Mutations in a nanobody designed against a Macrococcus GRAM domain-containing protein

The starting design is a nanobody (VHH) that sits across strands and adjoining loops of its target, a GRAM domain-containing protein from Macrococcus.

Starting design: QVQLVESGGGSVQAGGSLRLSCAASGNIFNFFNMGWFRQGPGKEREGVASIITIDGNTYYTDSVKGRFTISQDNAKNTIYLQMNSLKPEDTAMYFCAGTSSLKSRPVRPSDFSYWGRGTQVTVSS

Target: MTKHIMSVNASMSLYRSTLVPGKLNLYDDVITFEAQGPLAGTEVKDTFLLDEIKSIKSGISTVPFRIAIMENNGESWLFDQVNRKEAKAFVEAYKATVG

A model of the two together, with the target as the first chain:
């Protein structure tokens, strides 16, 4: 079944000013985002199928480090407040997972 | 099964006001994005206003800015639409909608998954 590989704390950055604290979870076929804080345990969550992802990158942002997930449909999703080493490890684990 | 129930529709003269309510059958925080949509005679369903439940940020289509206000009451699991300075072109069936998707966009009907049955608003000249 779905095999968990690693997780990082990350805040999903949406619209102009909405920031949803949570966790990115890498599995062998999907990445999930689960909300923490006020939305923890609710129905608010989302997924990114690995075969729908074009690329994942990490980089510097005004809020330490950012992970960017780019999907094949042209959509990009931004996750901020990520620890520098964890952001790099997450990208490397993704690359190792998809070959 | 989550249900959304609208109320507050009716008939009003141009220039008048109405307040719509939408009660959710469960915790409003099971939705990330909630909003009001409308469909006029012979027209496609369009966005009116949206609210982001976690932070209360609001979004409006241009035709209603300054006249309509969306709000939420988390204790009652309810969102509202205050409609002022109503015009005949506001005549439509008004729908409450919600989605749990973090990928949803405000006021875009195709991104919303849960829909109420609608409440009619008629504005006479």
């Amino acid at each position: 079944m779905t095999k968990h590989i690693m997780s990082v704390n990350a805040s999903m950055s949406l619209y102009r000013s909405t920031l949803v604290p949570g966790k990115l979870n890498l599995y062998d076929d999907v990445i999930t985002f689960e909300a923490q804080g006020p939305l923890a345990g609710t129905e608010v969550k989302d997924t990114f199928l690995l075969d729908e992802i074009k690329s994942i990158k990490s980089g510097i942002s005004t809020v330490p480090f950012r992970i960017a997930i780019m999907e094949n449909n042209g959509e990009s999703w931004l996750f901020d407040q990520v620890n520098r080493k964890e952001a790099k490890a997450f990208v490397e684990a993704y690359k190792a997972t998809v070959g | 099964q989550v249900q959304l129930v609208e109320s507050g529709g009716g008939s009003v003269q141009a220039g008048g006001s109405l307040r719509l309510s939408c009660a959710a059958s469960g915790n409003i925080f099971n939705f990330f994005n909630m909003g009001w949509f409308r469909q006029g005679p012979g027209k496609e369903r369009e966005g009116v206003a949206s609210i982001i439940t976690i932070d209360g940020n609001t979004y409006y289509t241009d035709s209603v800015k300054g006249r309509f206000t969306i709000s939420q009451d988390n204790a009652k699991n309810t969102i509202y639409l205050q409609m002022n300075s109503l015009k005949p072109e506001d005549t439509a069936m008004y729908f409450c909608a919600g989605t749990s998707s973090l990928k949803s966009r405000p006021v875009r009907p195709s991104d919303f998954s849960y829909w109420g049955r609608g409440t009619q608003v008629t504005v006479s000249s």

Numbering is sequential along each chain, not by an antibody scheme. In CDR3, binder Leu102 rests on a largely hydrophobic patch, while Lys103 and Arg105 pair with target Glu71 and Glu75. CDR1 and CDR2 meet target Leu39, and all three CDRs touch target Tyr15. Every structure and binding effect here is inferred by computation, not observed.

1. Asn33→Phe + Ile54→Phe replaces a CDR1 residue hydrogen-bonded to target Tyr15 and a CDR2 residue touching target Leu39. The variant is predicted to bind about as strongly as the start, which remains the incumbent, the design on which each round builds. Binder Phe33 lies against Tyr15, and Phe54 also reaches target Val20 and Pro38. Added packing may merely offset the lost hydrogen bond.

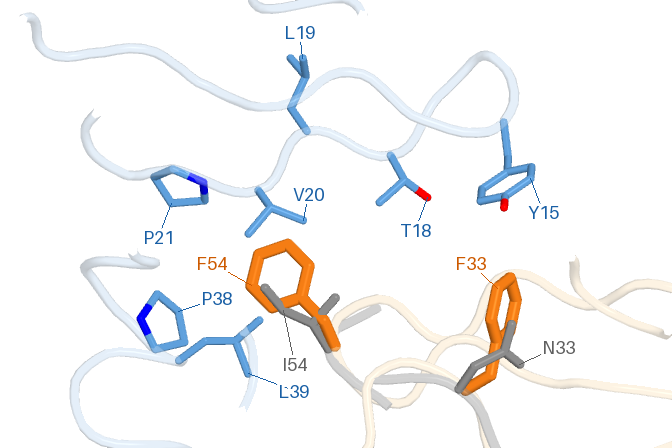
Asn33→Phe + Ile54→Phe, with old side chains gray, new ones orange, and target residues including Tyr15, Val20, Pro38 and Leu39 blue. In every panel, a dashed line is a polar contact in that particular model; only those that persist from model to model count as bonds in the text.

2. Asn33→Phe + Ser104→Gly changes two hydrogen-bond partners of target Tyr15. The modelled complex appears about as stable as the incumbent, which stays. Gly104 keeps its bond, which needs only the backbone. Binder Phe33 again trades its bond for packing, and Asn57 loses its bond to target Ser17.

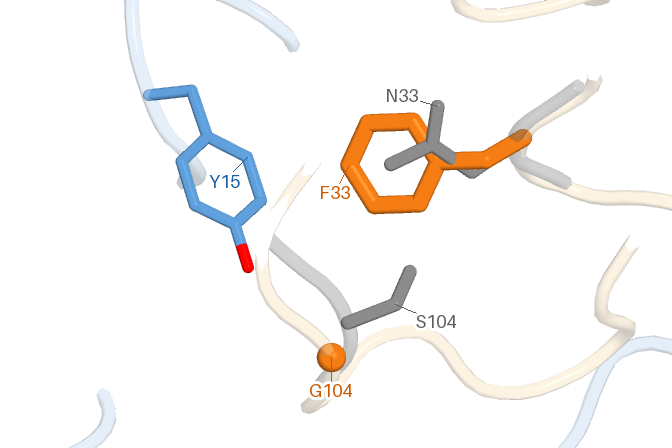
Asn33→Phe + Ser104→Gly beside target Tyr15.

3. Tyr59→Phe + Leu102→Ile alters a CDR2 ring touching target Tyr15 and the leucine nestled among target Met12, Leu14, Val20, Phe33 and Val44. When both are introduced, the predicted complex is weaker. Phe59 still meets Tyr15, but Ile102 loses packing against target Val20 and Asp46, suggesting that a β-branched side chain fits less well.

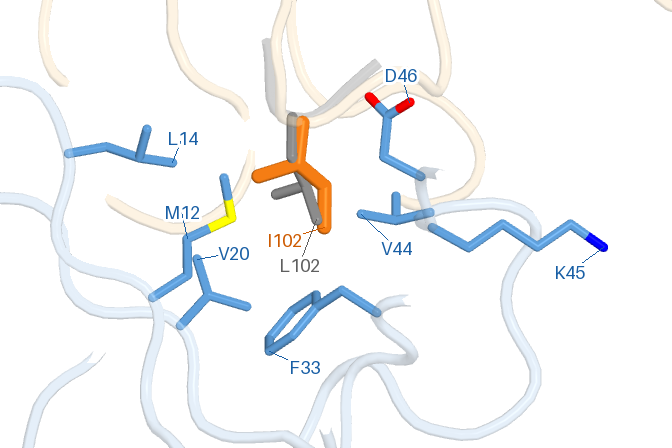
Leu102→Ile among target Met12, Leu14, Val20, Phe33 and Val44.

4. Asn33→Tyr + Lys103→Arg changes a partner of target Tyr15 and the lysine that lies along target Phe48 and Trp77 and pairs with Glu71. The result is weaker predicted binding. Arg103 adds a salt bridge to target Asp46, but Tyr33 only grazes Tyr15, and binder Asn57 and Ser104 lose their hydrogen bonds. These losses may outweigh the new bridge.

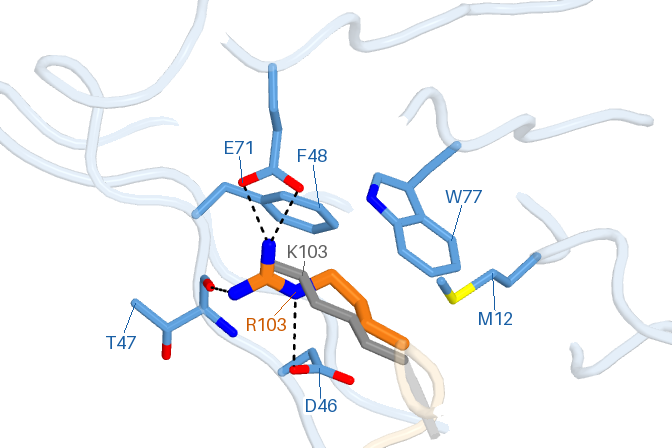
Lys103→Arg with target Asp46, Phe48, Glu71 and Trp77.

5. Asn33→Arg + Ser100→Asn enlarges residues contacting target Tyr15 and Glu43, respectively. The variant is expected to associate less readily than the incumbent. It cannot be placed reliably on the target, so contacts offer no explanation.

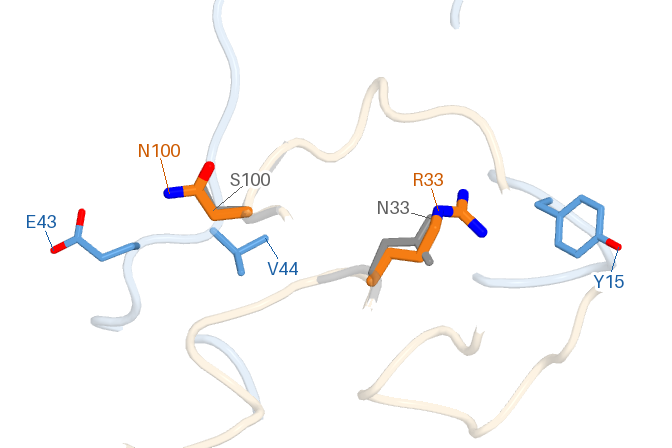
Asn33→Arg + Ser100→Asn with target Tyr15, Glu43 and Val44.

6. Asn33→Phe + Thr58→Ser + Tyr59→Phe changes two neighbours of target Tyr15 and, at 58, a residue without lasting target contact. Predicted affinity increases, and this variant becomes the incumbent. Both phenylalanines press against Tyr15, Ser58 stays off the interface, and binder Ile52 gains contact with target Thr18. Nonpolar rings may suit Tyr15, but both have appeared in rounds without a gain, so the credit belongs to the combination.

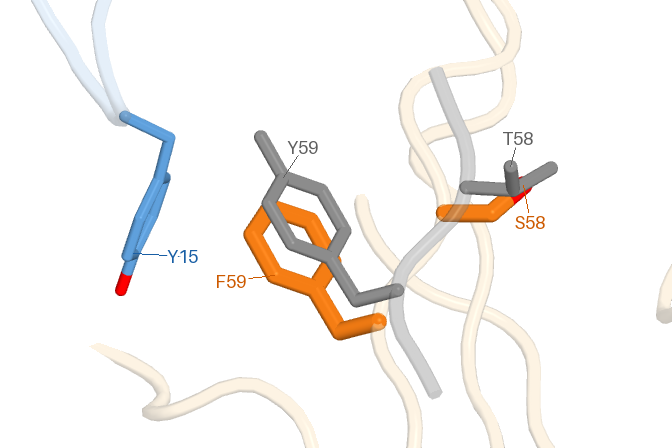
Thr58→Ser + Tyr59→Phe with target Tyr15.

7. Ile54→Phe + Asp111→Glu changes the isoleucine touching target Leu39 and a CDR3 residue with no persistent contact. The variant is the stronger predicted binder and is carried forward as the incumbent. Phe54 spans target Val20, Pro21, Pro38 and Leu39, while Glu111 remains unengaged. Broader hydrophobic coverage is the likely reason, although Phe54 is not tested alone and round 1 included it without benefit.

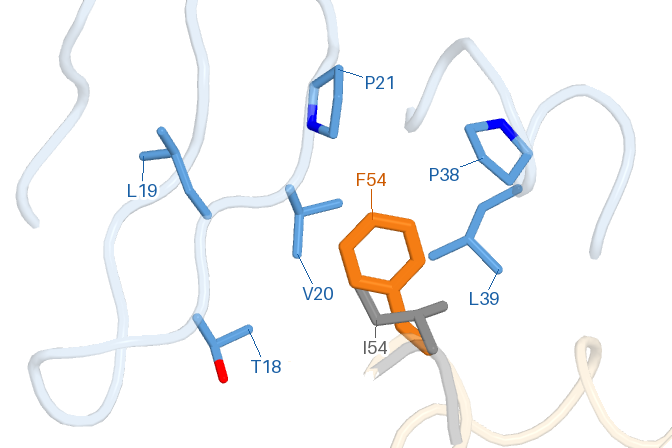
Ile54→Phe with target Val20, Pro21, Pro38 and Leu39.

8. Phe29→Gly + Ser100→Leu + Pro106→Ile replaces residues resting on target Leu39, Glu43 and Tyr15, respectively. The modelled complex appears far less stable than the incumbent, and no dependable pose emerges. Removing a ring, enlarging a serine or releasing proline's backbone constraint could each contribute.

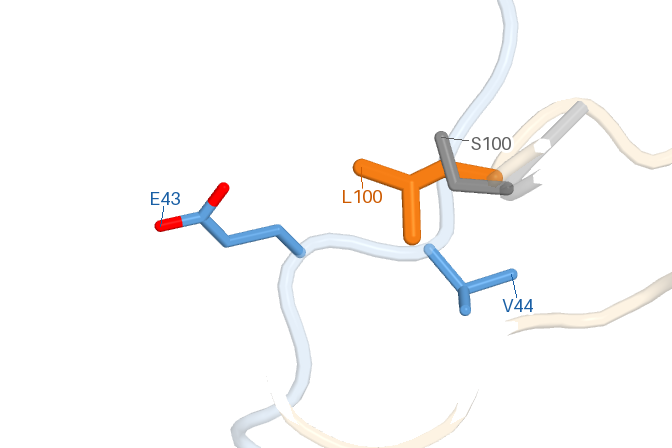
Ser100→Leu beside target Glu43 and Val44.

9. Asn30→Arg + Phe59→Val + Ser101→Tyr affects a hydrogen bond to the target Glu43 backbone, packing against target Tyr15, and a hydrogen bond to target Asp46. With these introduced, the predicted complex is much weaker. Its geometry is uncertain, so crowding where small polar residues sat is only a conjecture.

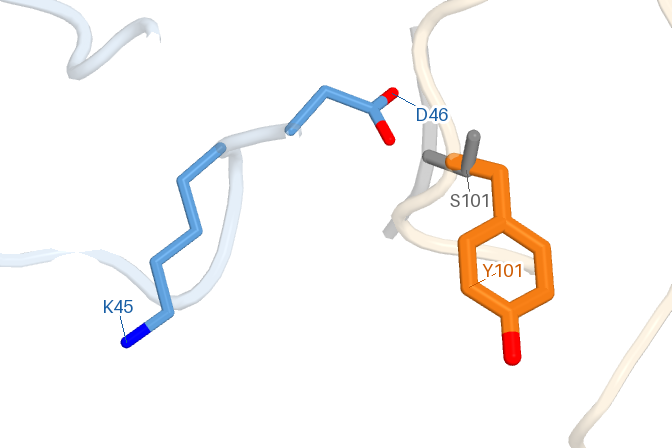
Ser101→Tyr, laid onto the earlier design's pose, with target Lys45 and Asp46.

10. Phe54→Ile + Ser100→Asn removes the ring covering target Val20, Pro21, Pro38 and Leu39 and enlarges the serine beside target Glu43. The pair produces far weaker computed binding. Ile54 reaches only Leu39, Asn100 shifts to target Val44, and binder Asn30 loses its hold on Glu43. Both reduced hydrophobic coverage and disturbance around Glu43 plausibly matter.

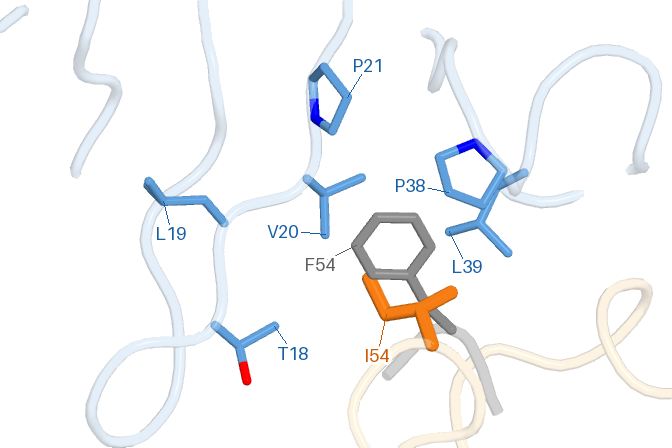
Phe54→Ile with target Val20, Pro21, Pro38 and Leu39.

11. Phe29→Tyr + Arg105→Lys changes the ring on target Leu39 and the salt-bridge partner of target Glu75. The variant is expected to associate about as readily as the incumbent, which is retained. Both contacts survive, suggesting that a ring and a positive charge suffice at these sites.

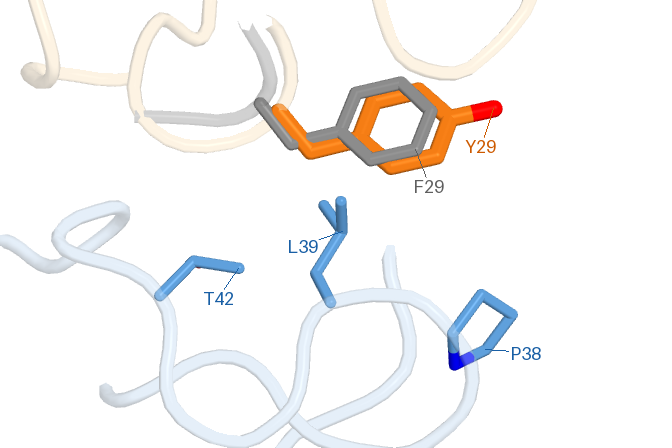
Phe29→Tyr near target Pro38, Leu39 and Thr42.

12. Phe33→Tyr + Phe54→Leu + Asn57→Tyr alters the binder's contacts with target Tyr15, the patch around Pro38, and Ser17, respectively. Predicted affinity roughly holds, and the incumbent stays. Tyr33 hydrogen-bonds to Tyr15 and Tyr57 leaves Ser17 to lean on Tyr15, while Leu54 keeps the patch except for target Pro21. Binder Ser104 loses its backbone bond, and the gains and losses may cancel.

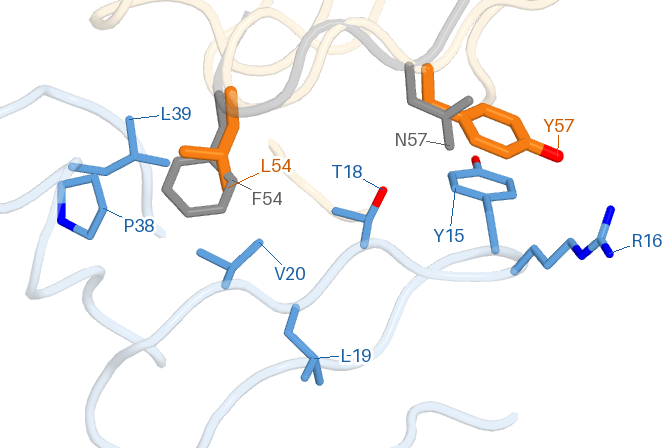
Phe54→Leu + Asn57→Tyr with target Tyr15, Val20, Pro38 and Leu39.

13. Phe54→Leu + Asn57→Val + Leu102→Thr changes the same CDR2 contacts and the leucine in the hydrophobic patch on the target's strands. The variant is by far the weaker predicted binder. Leu54 sits as in round 12, and Val57 merely brushes target Thr18. Thr102 gains a hydrogen bond to target Asp46 but loses target Val20, Phe33, Val44 and Lys45. An underfilled patch is a likely cause, though Val57 may contribute.

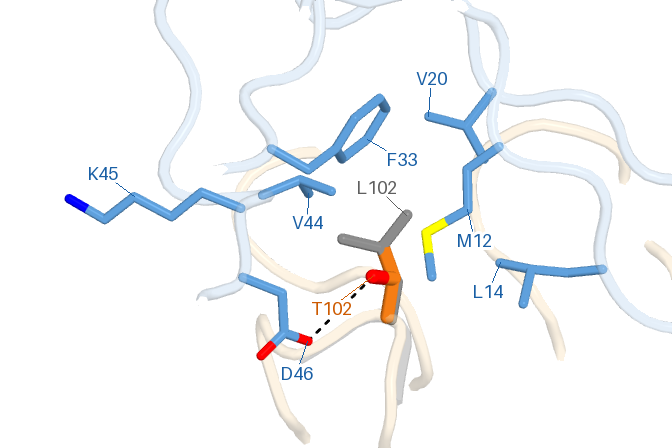
Leu102→Thr among target Met12, Leu14, Val20, Phe33, Val44 and Asp46.

14. Phe29→Gly + Phe33→Arg + Ser100→Asn replaces the binder's rings on target Leu39 and Tyr15 and its serine on target Glu43. The modelled complex appears much less stable than the incumbent. No trustworthy placement is found, so lost aromatic packing remains only a possible cause.

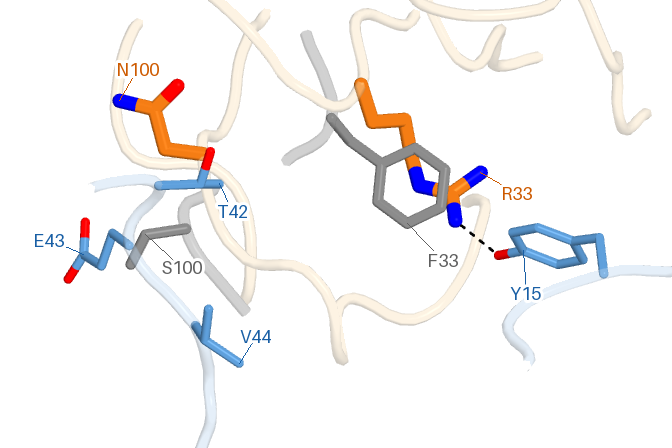
Binder Phe33→Arg + Ser100→Asn with target Tyr15, Thr42, Glu43 and Val44.

15. Ile52→Thr + Phe54→Asp + Arg105→Lys affects packing against target Tyr15 and Thr18, coverage of the target's Pro38 patch, and the bridge to target Glu75. When these are introduced, the predicted complex is far weaker. The pose is unresolved, but polar or charged groups facing nonpolar surface seem a likelier cause than Lys105, which round 11 tolerates.

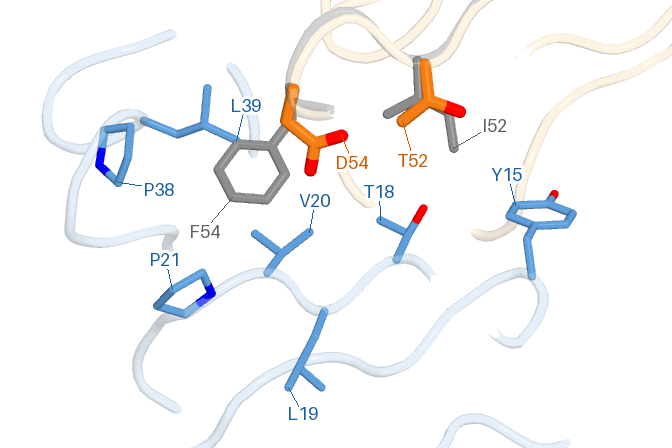
Ile52→Thr + Phe54→Asp, laid onto the earlier design's pose, with target Tyr15, Thr18, Val20, Pro38 and Leu39.

16. Phe29→Trp + Phe54→Tyr + Arg105→Tyr changes both rings touching target Leu39 and the partner of target Glu75. Together they produce weaker computed binding. Trp29 adds target Pro38, Tyr54 loses target Pro21, and Tyr105 only skims target Tyr15. Loss of the salt bridge is a plausible cause, though not an isolated one.

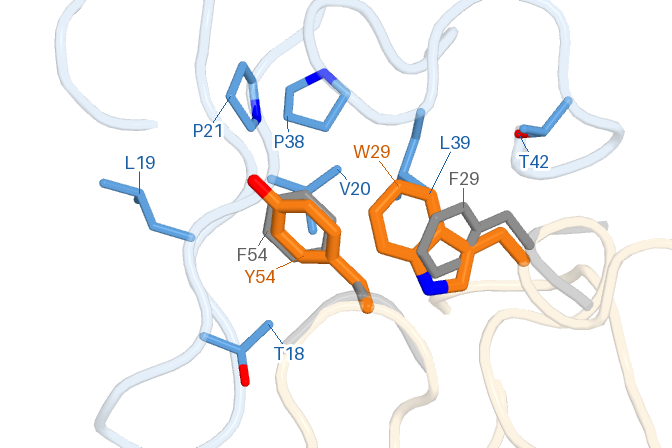
Phe29→Trp + Phe54→Tyr with target Val20, Pro21, Pro38 and Leu39.

The best design is that of round 7, carrying Asn33→Phe + Ile54→Phe + Thr58→Ser + Tyr59→Phe + Asp111→Glu. It is predicted to bind far better than the start, with moderate confidence in its interface.

Final design: QVQLVESGGGSVQAGGSLRLSCAASGNIFNFFFMGWFRQGPGKEREGVASIITFDGNSFYTDSVKGRFTISQDNAKNTIYLQMNSLKPEDTAMYFCAGTSSLKSRPVRPSEFSYWGRGTQVTVSS

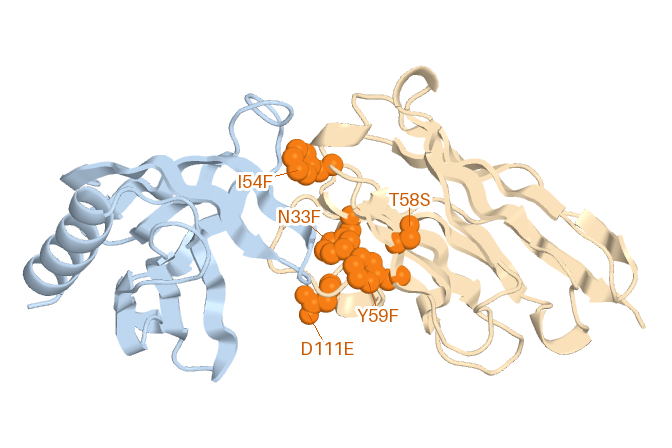
The whole final complex, with the target pale blue, the binder pale orange, and side chains that differ from the start as orange spheres.

Because mutations always come in groups, preferences at single positions are inferences. The predictions favor a binder that covers two hydrophobic patches: leucine at 102 for target Met12, Leu14, Val20, Phe33 and Val44, and phenylalanine at 54, with leucine apparently tolerated, for the surface around target Pro38 and Leu39. They also favor rings at 33 and 59, alongside Ile52 and Pro106, around target Tyr15, a ring at 29 against target Leu39, and positive charges at 103 and 105 facing target Glu71 and Glu75. Small polar residues at 30, 100 and 101 appear to suit target Glu43 and Asp46. The predictions disfavor variants with β-branched residues at 102, larger residues at 100 or 101, arginine at 33, glycine at 29, aspartate at 54, or no positive charge at 105.